# Tuning a nanobody against a DUF2987 domain-containing protein

The target is a DUF2987 domain-containing protein from a Gammaproteobacteria bacterium, and the binder is a 112-residue nanobody.

Target sequence: MLVIVAAQSTASEGREIEYEEINTVQSAVSQSKSPLIDGRFKLEILSKEISYDEIKIWIVEGDQILKEILIDTTNGRIKLPLFEEARAKQLALRLNQDKEALVLNFNAHIKSPSSTEMPYRDLFFLIEDINKVTKKLAGAMYLFAPKMRSLKFRFDQPATIEIPANKKKYLYETDTDLVIEVKSSSRLMKENPSVNFSVIPISIVAID

Starting design: EVQLVESGGGLVQAGGSLRLSCVASGITLSLIFMAWYRQPPGNERDWVATILFSIINYADSVKGRFTVSRDNAKNTLYLQMNSLEPEDTATYYCWDGPRFIWGQGTLVTVSS

Folding the sequences together gives this model.
């Protein structure tokens, strides 16, 4: 029932997104080395007249429905597969709602650590990851894009970061804004010491 | 066909404020990587600000005076310009990185 009815319904309603657009942003994030990057597609409903239960989404090739994408109706999240570039150019994401009813949002979220201790590489690969995403999305304009070199940690209370490296123990303390900034070190990337937080930071961002 | 249209430019006295808008049409995927550039009369195009996901960076010459924001529901990127100086006189362009497209520009003139 869903297969046949959905195909007829989508032919007369909604809109399409070129899958190449989806594939580009997903590919850029999917190559990340840090476990803290979480790429998420989420449907944001703009119209008060619809709910997630009324939204249908398909991967199509022309008029052919290849797959229905399931929606987590509690939060609007969807999982979209990554295709090879040539294949993605043949595909579209079809929705039974127009752009004025909802928007497909993509977010490359930097998660807070799940522990007060983690490997230096797991944390500082964020810098390489963000710079690679920027380069892929910017193309020729990457020449003018800022390049990330440091991580900025925000806390909800005074806090410390300690990195007990082989030759020196590095200690960082929050400033008056409850922030710690730490520049990436190629030597520490090779050594991969532990990074110890006194408390888990509430946010992490890559900065120049 | 995807298009970017800037608006909100005009003539303003030094010390004044303007808010520029960049409306994207023909897209459904949220604005992810956008930038503002400006081209002063007779000069090369200069970078002003970049927004990549939640990360915003500004050129040193505008830090503290300009603010970028985004409204995904309206497919709109904003540039709030405060404490404008005559040196800010330029045509302002928005740019979409993943699609490699430019807007047509909106002229800002700051008089002393």
């Amino acid at each position: 029932m869903l297969v046949i009815v959905a195909a007829q319904s989508t032919a007369s309603e909604g809109r399409e997104i070129e899958y190449e657009e989806i594939n580009t942003v997903q590919s850029a994030v999917s190559q990340s080395k840090s476990p803290l990057i979480d790429g998420r597609f989420k449907l944001e409903i703009l119209s008060k007249e619809i709910s997630y239960d009324e939204i249908k989404i398909w991967i199509v090739e022309g008029d052919q429905i290849l797959k229905e994408i399931l929606i987590d109706t509690t939060n609007g999240r969807i999982k979209l597969p990554l295709f090879e570039e040539a294949r993605a150019k043949q595909l579209a994401l079809r929705l039974n709602q127009d752009k004025e009813a909802l928007v497909l949002n993509f977010n490359a979220h930097i998660k807070s650590p799940s522990s007060t201790e983690m490997p230096y590489r797991d944390l500082f690969f964020l810098i390489e990851d963000i710079n690679k995403v920027t380069k892929k999305l910017a193309g020729a304009m990457y020449l003018f894009a800022p390049k990330m070199r440091s991580l900025k940690f925000r806390f909800d209370q005074p806090a410390t970061i300690e990195i007990p490296a082989n030759k020196k123990k590095y200690l960082y303390e929050t400033d008056t804004d409850l922030v710690i900034e730490v520049k990436s070190s190629s030597r520490l990337m090779k050594e991969n010491p532990s990074v110890n937080f006194s408390v888990i930071p509430i946010s992490i961002v890559a900065i120049d | 066909e995807v298009q970017l249209v800037e608006s909100g430019g005009g003539l303003v006295q030094a010390g004044g404020s303007l808010r520029l808008s960049c409306v994207a049409s023909g897209i459904t995927l949220s604005l992810i990587f956008m930038a503002w550039y400006r081209q002063p009369p007779g000069n090369e195009r200069d970078w002003v600000a970049t927004i990549l996901f939640s990360i915003i960076n500004y050129a040193d010459s505008v830090k503290g005076r300009f603010t970028v924001s985004r409204d995904n529901a309206k497919n709109t990127l904003y540039l709030q310009m405060n404490s404008l100086e005559p040196e800010d006189t330029a045509t302002y362009y928005c740019w979409d990185g993943p699609r490699f497209i430019w807007g047509q520009g909106t002229l800002v003139t700051v008089s002393s």

All structures and binding outcomes here come from prediction rather than measurement. Residues are numbered sequentially along each chain, not by an antibody scheme.

The binder's CDR1 loop lies along a target strand, where its S30 hydrogen-bonds to target L104, N105 and F106. In CDR2, binder F53 rests against target F106, A108 and V133. In CDR3, binder R99 forms a salt bridge with target E21, and W95 covers target A138 and M141. Framework residues W47 and W102 meet target P146 and M141, respectively.

## T to L at position 28, F to Y at 33, N to S at 57

Binder T28 touches target R15 and I17, F33 touches target L137 and A138, and N57 meets target P146. Following these changes, the binder is predicted to bind much more strongly, and all three are carried forward.

L28 nestles among target I17, L95, K99 and L102 to L104, pairing its backbone with L104. Y33 adds target T134, S57 keeps target P146, and binder G26 gains a backbone hydrogen bond to target K99. Leucine plausibly suits this largely nonpolar pocket better than threonine, though the three changes share the credit.

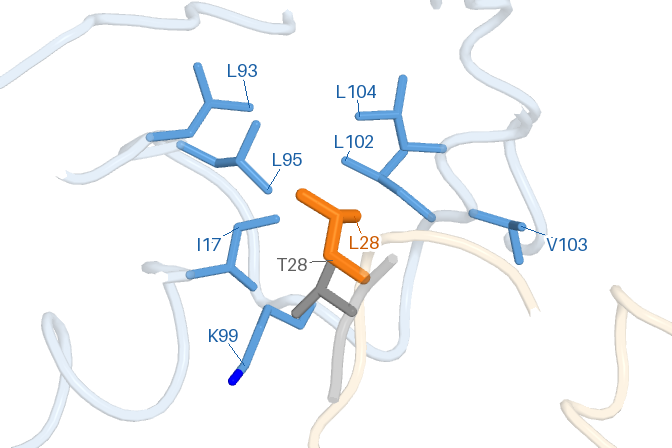
T to L at position 28, with the old side chain gray, the new one orange, and target residues including I17, L95 and L104 blue. Here and below, any dashes link polar atoms that lie close in one sampled model; some don't hold up in repeat predictions, and the text doesn't count them.

## L to F at position 29, S to E at 54, P to L at 98

Binder L29 contacts target E21 and L104, P98 contacts target V25 and L137, and S54 has no stable partner. When these changes are modeled, the complex is greatly destabilized relative to the best design so far.

F29 adds target I17, V25, F41 and F106, E54 stays free, and L98 keeps only target V25. Binder G26 loses its hydrogen bond, so the larger ring may displace CDR1.

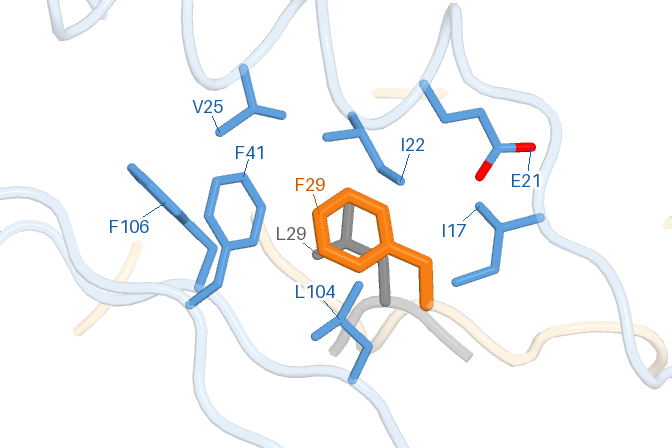
L to F at position 29, near target E21, F41 and L104.

## L to F at position 29, P to L at 98

This candidate again replaces L29, beside target E21 and L104, and P98, beside target V25 and L137. Set against the best design so far, it is a much weaker predicted binder.

F29 again reaches widely, while binder G26 loses its bond and L28 loses its packing against target L104. The decline evidently does not require E54, but the other two changes remain unseparated.

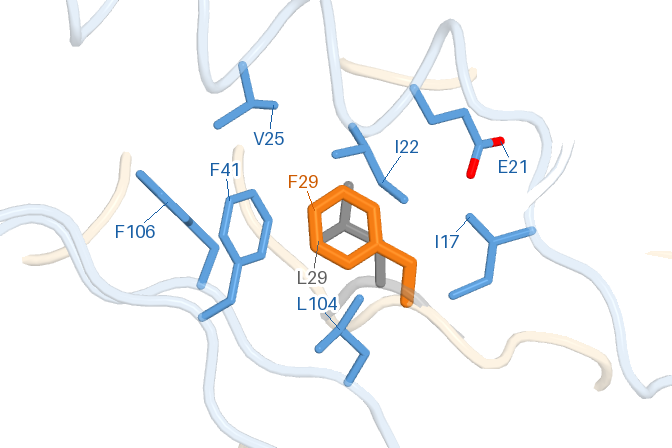
L to F at position 29, among target I22, V25 and F106.

## I to E at position 27, L to W at 28, Y to M at 33

Binder I27 grazes target K99, L28 fills the pocket by target I17 and L95, and Y33 lies on target T134, L137 and A138. The candidate is expected to associate far less readily than the best design so far.

No reliable bound arrangement emerges. Tryptophan may be too bulky for the pocket, but there are no contacts to confirm this.

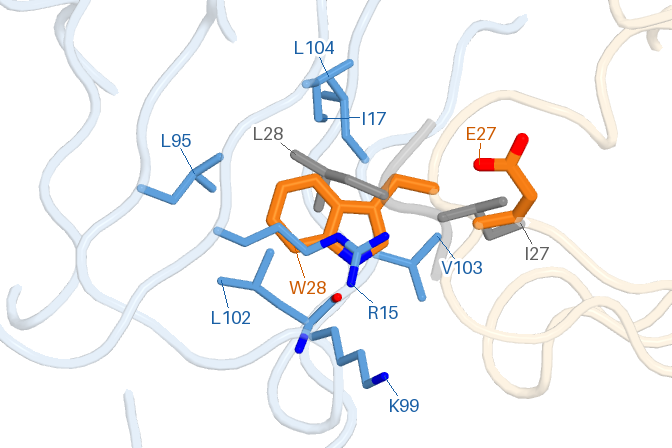
L to W at position 28 and I to E at 27, with target I17, L95 and K99.

## F to V at position 53, S to Y at 57

Binder F53 covers target F106, N107, A108 and V133, while S57 touches target P146. Following both changes, predicted binding is much weaker.

The binder's placement becomes uncertain. Valine probably cannot span the patch that the ring covered, although the tyrosine could also contribute.

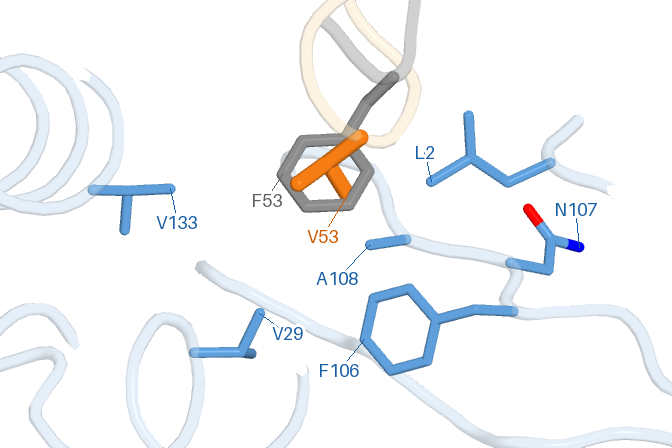
F to V at position 53, facing target F106, A108 and V133.

## Y to R at position 33, F to M at 100

Binder Y33 rests on target T134, L137 and A138, and F100 now touches target M141. When this pair is modeled, the complex is severely destabilized.

The prediction settles on no trustworthy pose. One possible cost is placing a charged arginine against a mostly nonpolar helix face.

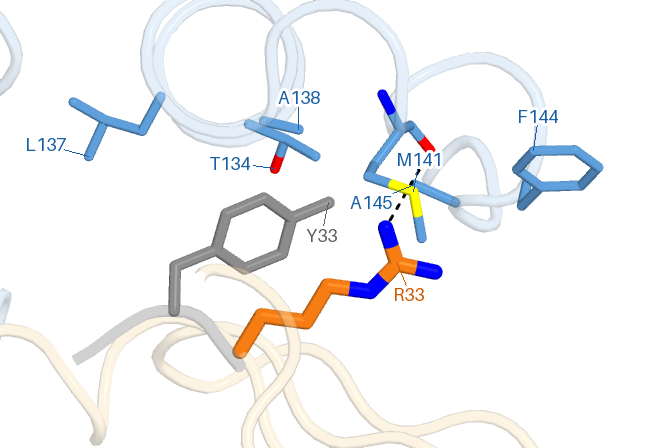
Y to R at position 33, beside target T134, L137 and A138.

## I to V at position 32, F to L at 53

Binder I32 touches target V25 and F106, and F53 spans target F106 to A108 and V133. Compared with the best design so far, this candidate is computed to be a far weaker binder.

V32 retains only target V25, and L53 only target F106 and A108. Both changes preserve nonpolar character while trimming volume, which suggests that filling the space matters here.

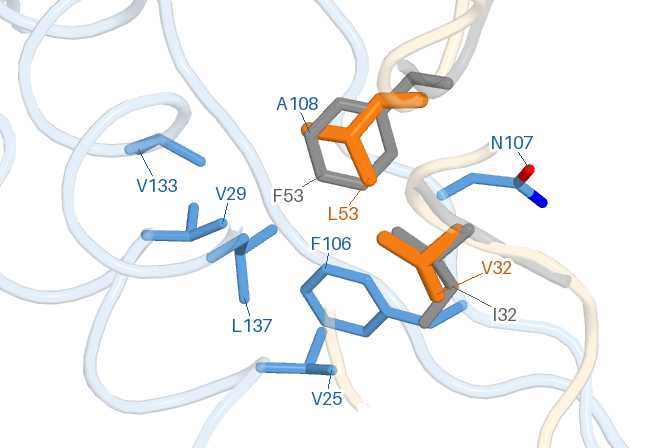
F to L at position 53 and I to V at 32, with target V25, F106 and V133.

## L to F at position 29, I to P at 32, S to E at 54

Binder L29 meets target E21 and L104, I32 meets target V25 and F106, and S54 is unengaged. The candidate is predicted to associate much less readily than the best design so far.

F29 broadens its contacts and E54 hydrogen-bonds to target H109, but P32 loses target V25 and binder L28 loses target L102 and V103. The added ring and rigid proline may distort CDR1 by more than a new bond can repay.

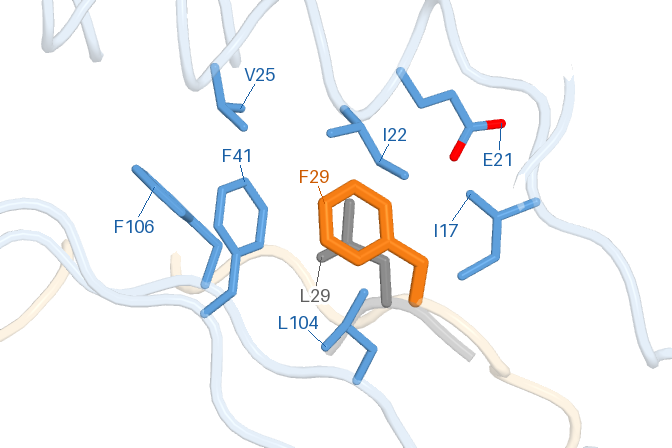
L to F at position 29, next to target I17, I22 and F41.

## L to F at position 29, I to P at 32, F to H at 100

Binder L29 and I32 together contact target E21, V25, L104 and F106, while F100 contacts target M141. Following these changes, the binder is expected to bind more weakly than the best design so far.

F29 spreads out as before, P32 only brushes target N105 and F106, and H100 finds no lasting partner. Binder L28 again slips from target L102 and V103, consistent with a disturbed CDR1.

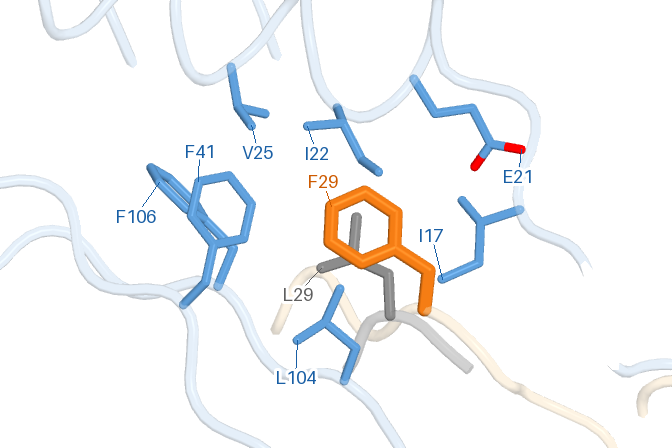
L to F at position 29, with target F41, L104 and F106.

## I to F at position 32, S to W at 57, W to M at 95

Binder I32 touches target V25 and F106, S57 touches target P146, and W95 covers target A138 and M141. When the changes are modeled, the complex is destabilized.

The binder shifts. W57 spreads over target A138, M141 and F144 to P146, while M95 disengages and F32 keeps only target V25. The new tryptophan's contacts apparently fail to offset what is lost elsewhere.

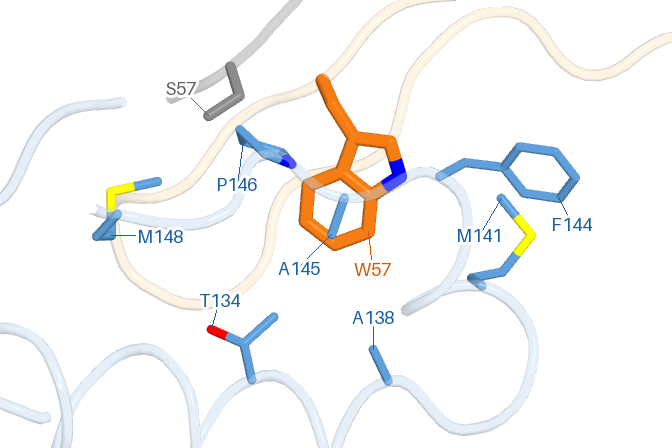
S to W at position 57, near target M141, F144 and P146.

## L to Y at position 28, L to F at 29, F to M at 100

Binder L28 occupies the pocket by target I17 and L95, L29 touches target E21 and L104, and F100 touches target M141. Against the best design so far, this candidate is a weaker predicted binder.

Y28 extends to target R15, E16 and D98 and hydrogen-bonds to the target's Q97 backbone. F29 gains contacts, M100 has no steady ones, and binder G26 and N72 lose hydrogen bonds. Two adjacent rings may crowd the loop.

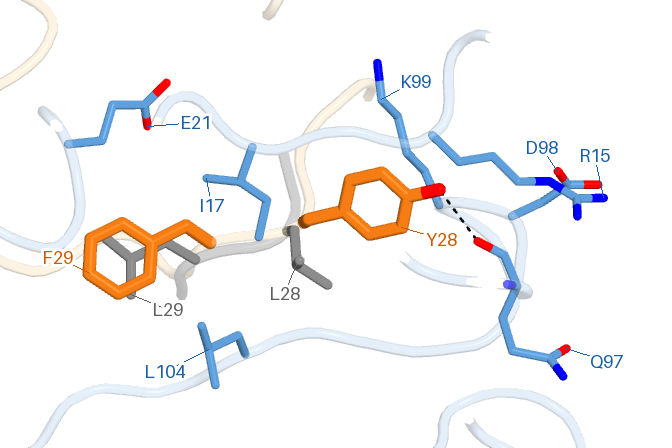
L to Y at position 28 and L to F at 29, with target I17, E21 and Q97.

## L to T at position 28, I to P at 32, F to K at 100

Binder L28 sits in its pocket, I32 on target V25 and F106, and F100 on target M141. The candidate is computed to associate less readily than the best design so far.

T28 keeps the backbone bond to target L104 but gives up the pocket, P32 loses target F106, and K100 is unengaged. Reduced nonpolar packing is a likely cause.

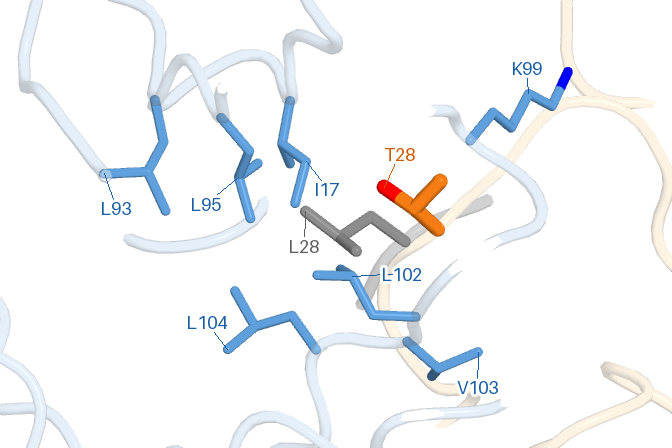
L to T at position 28, among target I17, L95 and L104.

## G to W at position 26, I to W at 32, P to I at 98

The backbone of binder G26 bonds to target K99, I32 touches target V25 and F106, and P98 touches target V25 and L137. Following these changes, predicted binding is far weaker.

No dependable pose results. All three residues grow, so crowding is plausible, though it cannot be located.

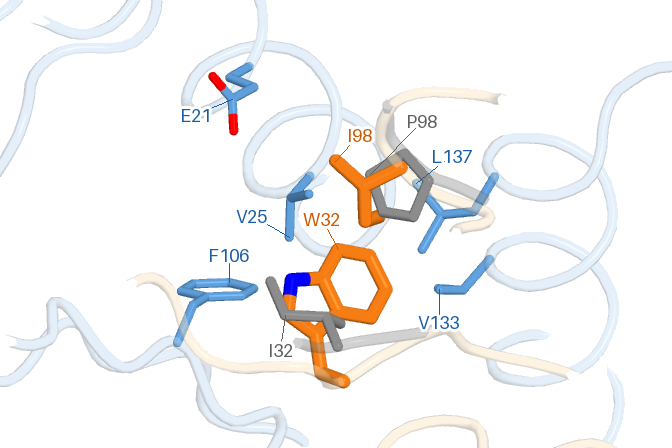
I to W at position 32 and P to I at 98, laid onto the earlier design's pose beside target V25, F106 and L137.

## L to N at position 28, I to V at 32

Binder L28 fills the pocket by target L102 and L104, and I32 contacts target V25 and F106. When both changes are modeled, the complex is greatly destabilized.

The binder cannot be placed with confidence. Polar asparagine probably suits the greasy pocket poorly, and valine may leave a gap.

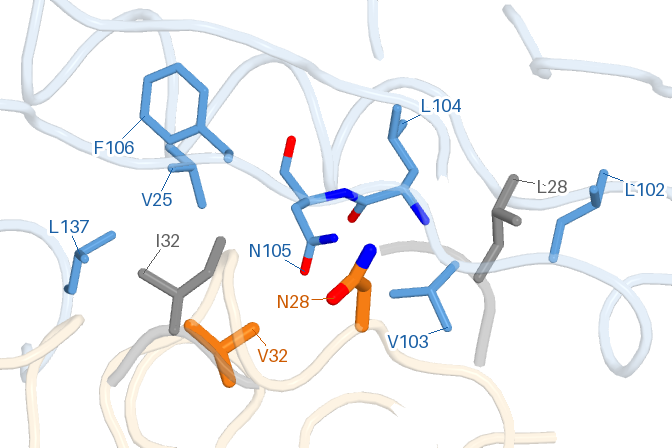
L to N at position 28 and I to V at 32, laid onto the earlier design's pose near target V25, L104 and F106.

## S to G at position 30, S to E at 54, F to H at 100

Binder S30 hydrogen-bonds to target L104 and touches N105, S54 is free, and F100 contacts target M141. Set against the best design so far, this candidate is a stronger predicted binder, and all three changes are carried forward.

G30 preserves the backbone pairing with target L104, E54 grazes target N107, and H100 skims target L137 to G139. These sparse contacts do not explain the gain.

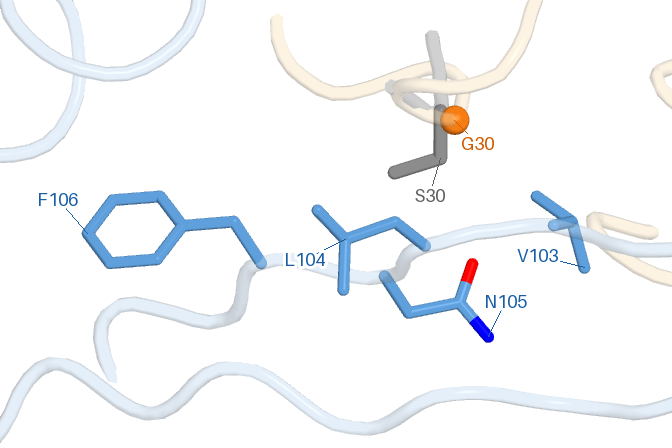
S to G at position 30, alongside target L104, N105 and F106.

## G to S at position 26, Y to D at 58

Binder G26 bonds through its backbone to target K99, and Y58 lightly touches target D208. The candidate is predicted to associate about as readily as the best design so far, so neither change is kept.

S26 makes the same bond, while D58 has no stable contact. Both side chains seem peripheral.

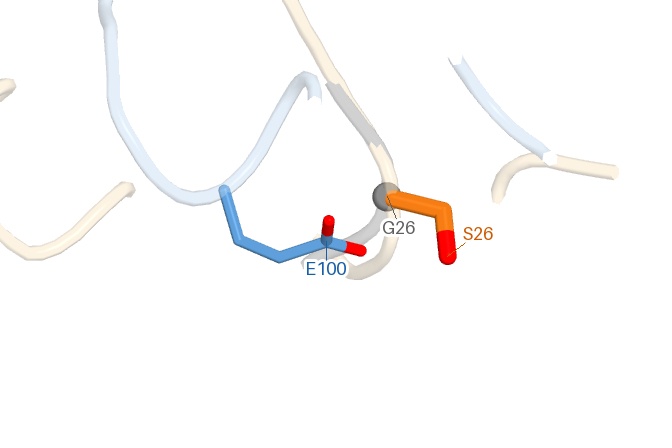
G to S at position 26, near target E100.

## L to F at position 28, P to L at 98

Binder L28 contacts target I17, L95, K99 and L102 to L104, while P98 contacts target V25 and L137. Following these changes, the binder is predicted to bind more strongly than the best design so far, and both are kept.

F28 holds nearly the same pocket and the backbone pairing, and L98 meets target E21. Binder H100 gains a hydrogen bond to the target's L137 backbone, while G26 loses its bond, which is therefore dispensable. Phenylalanine may fill the pocket more fully, although neither change is isolated. Since L98 is tolerated here, F29 becomes the likelier source of their earlier joint losses.

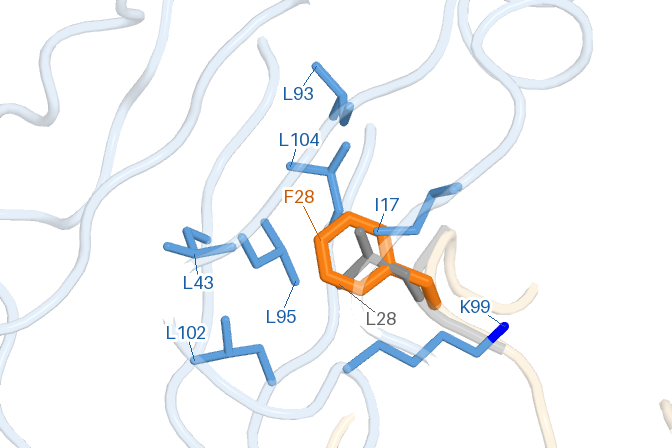
L to F at position 28, among target I17, L43, L95 and L104.

## The final design and what the target favors

That last candidate is the best overall, with far stronger predicted binding than the start and a confidently modeled interface. It carries F28, G30, Y33, E54, S57, L98 and H100.

Final design: EVQLVESGGGLVQAGGSLRLSCVASGIFLGLIYMAWYRQPPGNERDWVATILFEIISYADSVKGRFTVSRDNAKNTLYLQMNSLEPEDTATYYCWDGLRHIWGQGTLVTVSS

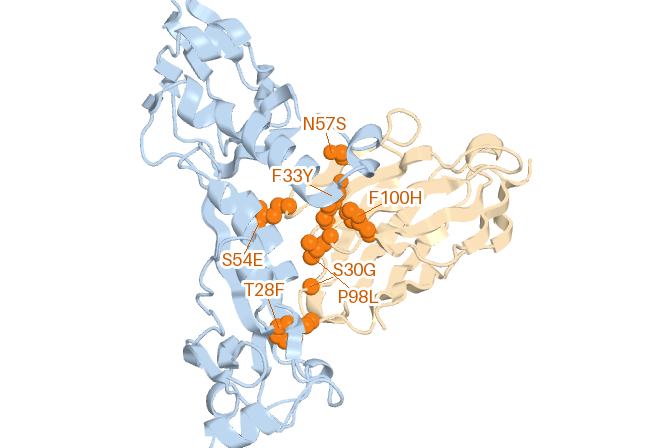
The whole final complex, with the target pale blue, the binder pale orange and side chains that differ from the start as orange spheres.

The predictions favor a CDR1 that pairs its backbone with target L104 through binder positions 28 and 30, with leucine or phenylalanine at 28 filling the pocket by target I17 and L95. They also favor keeping the aliphatic L29 and I32, an aromatic F53 over target F106 and V133, and Y33 against the target helix around L137. Binder W47, W95 and W102 cover target P146 and M141, and binder R99 pairs with target E21.

Because changes came in groups, the cautions are inferences. The predictions disfavor polar residues or tryptophan at binder position 28, phenylalanine at 29, resizing or proline at 32, and smaller side chains at 53, as well as designs that remove the ring at 33 or add one at 57. Overall, they favor a snug nonpolar fit around the paired backbone over extra contacts that move the loop.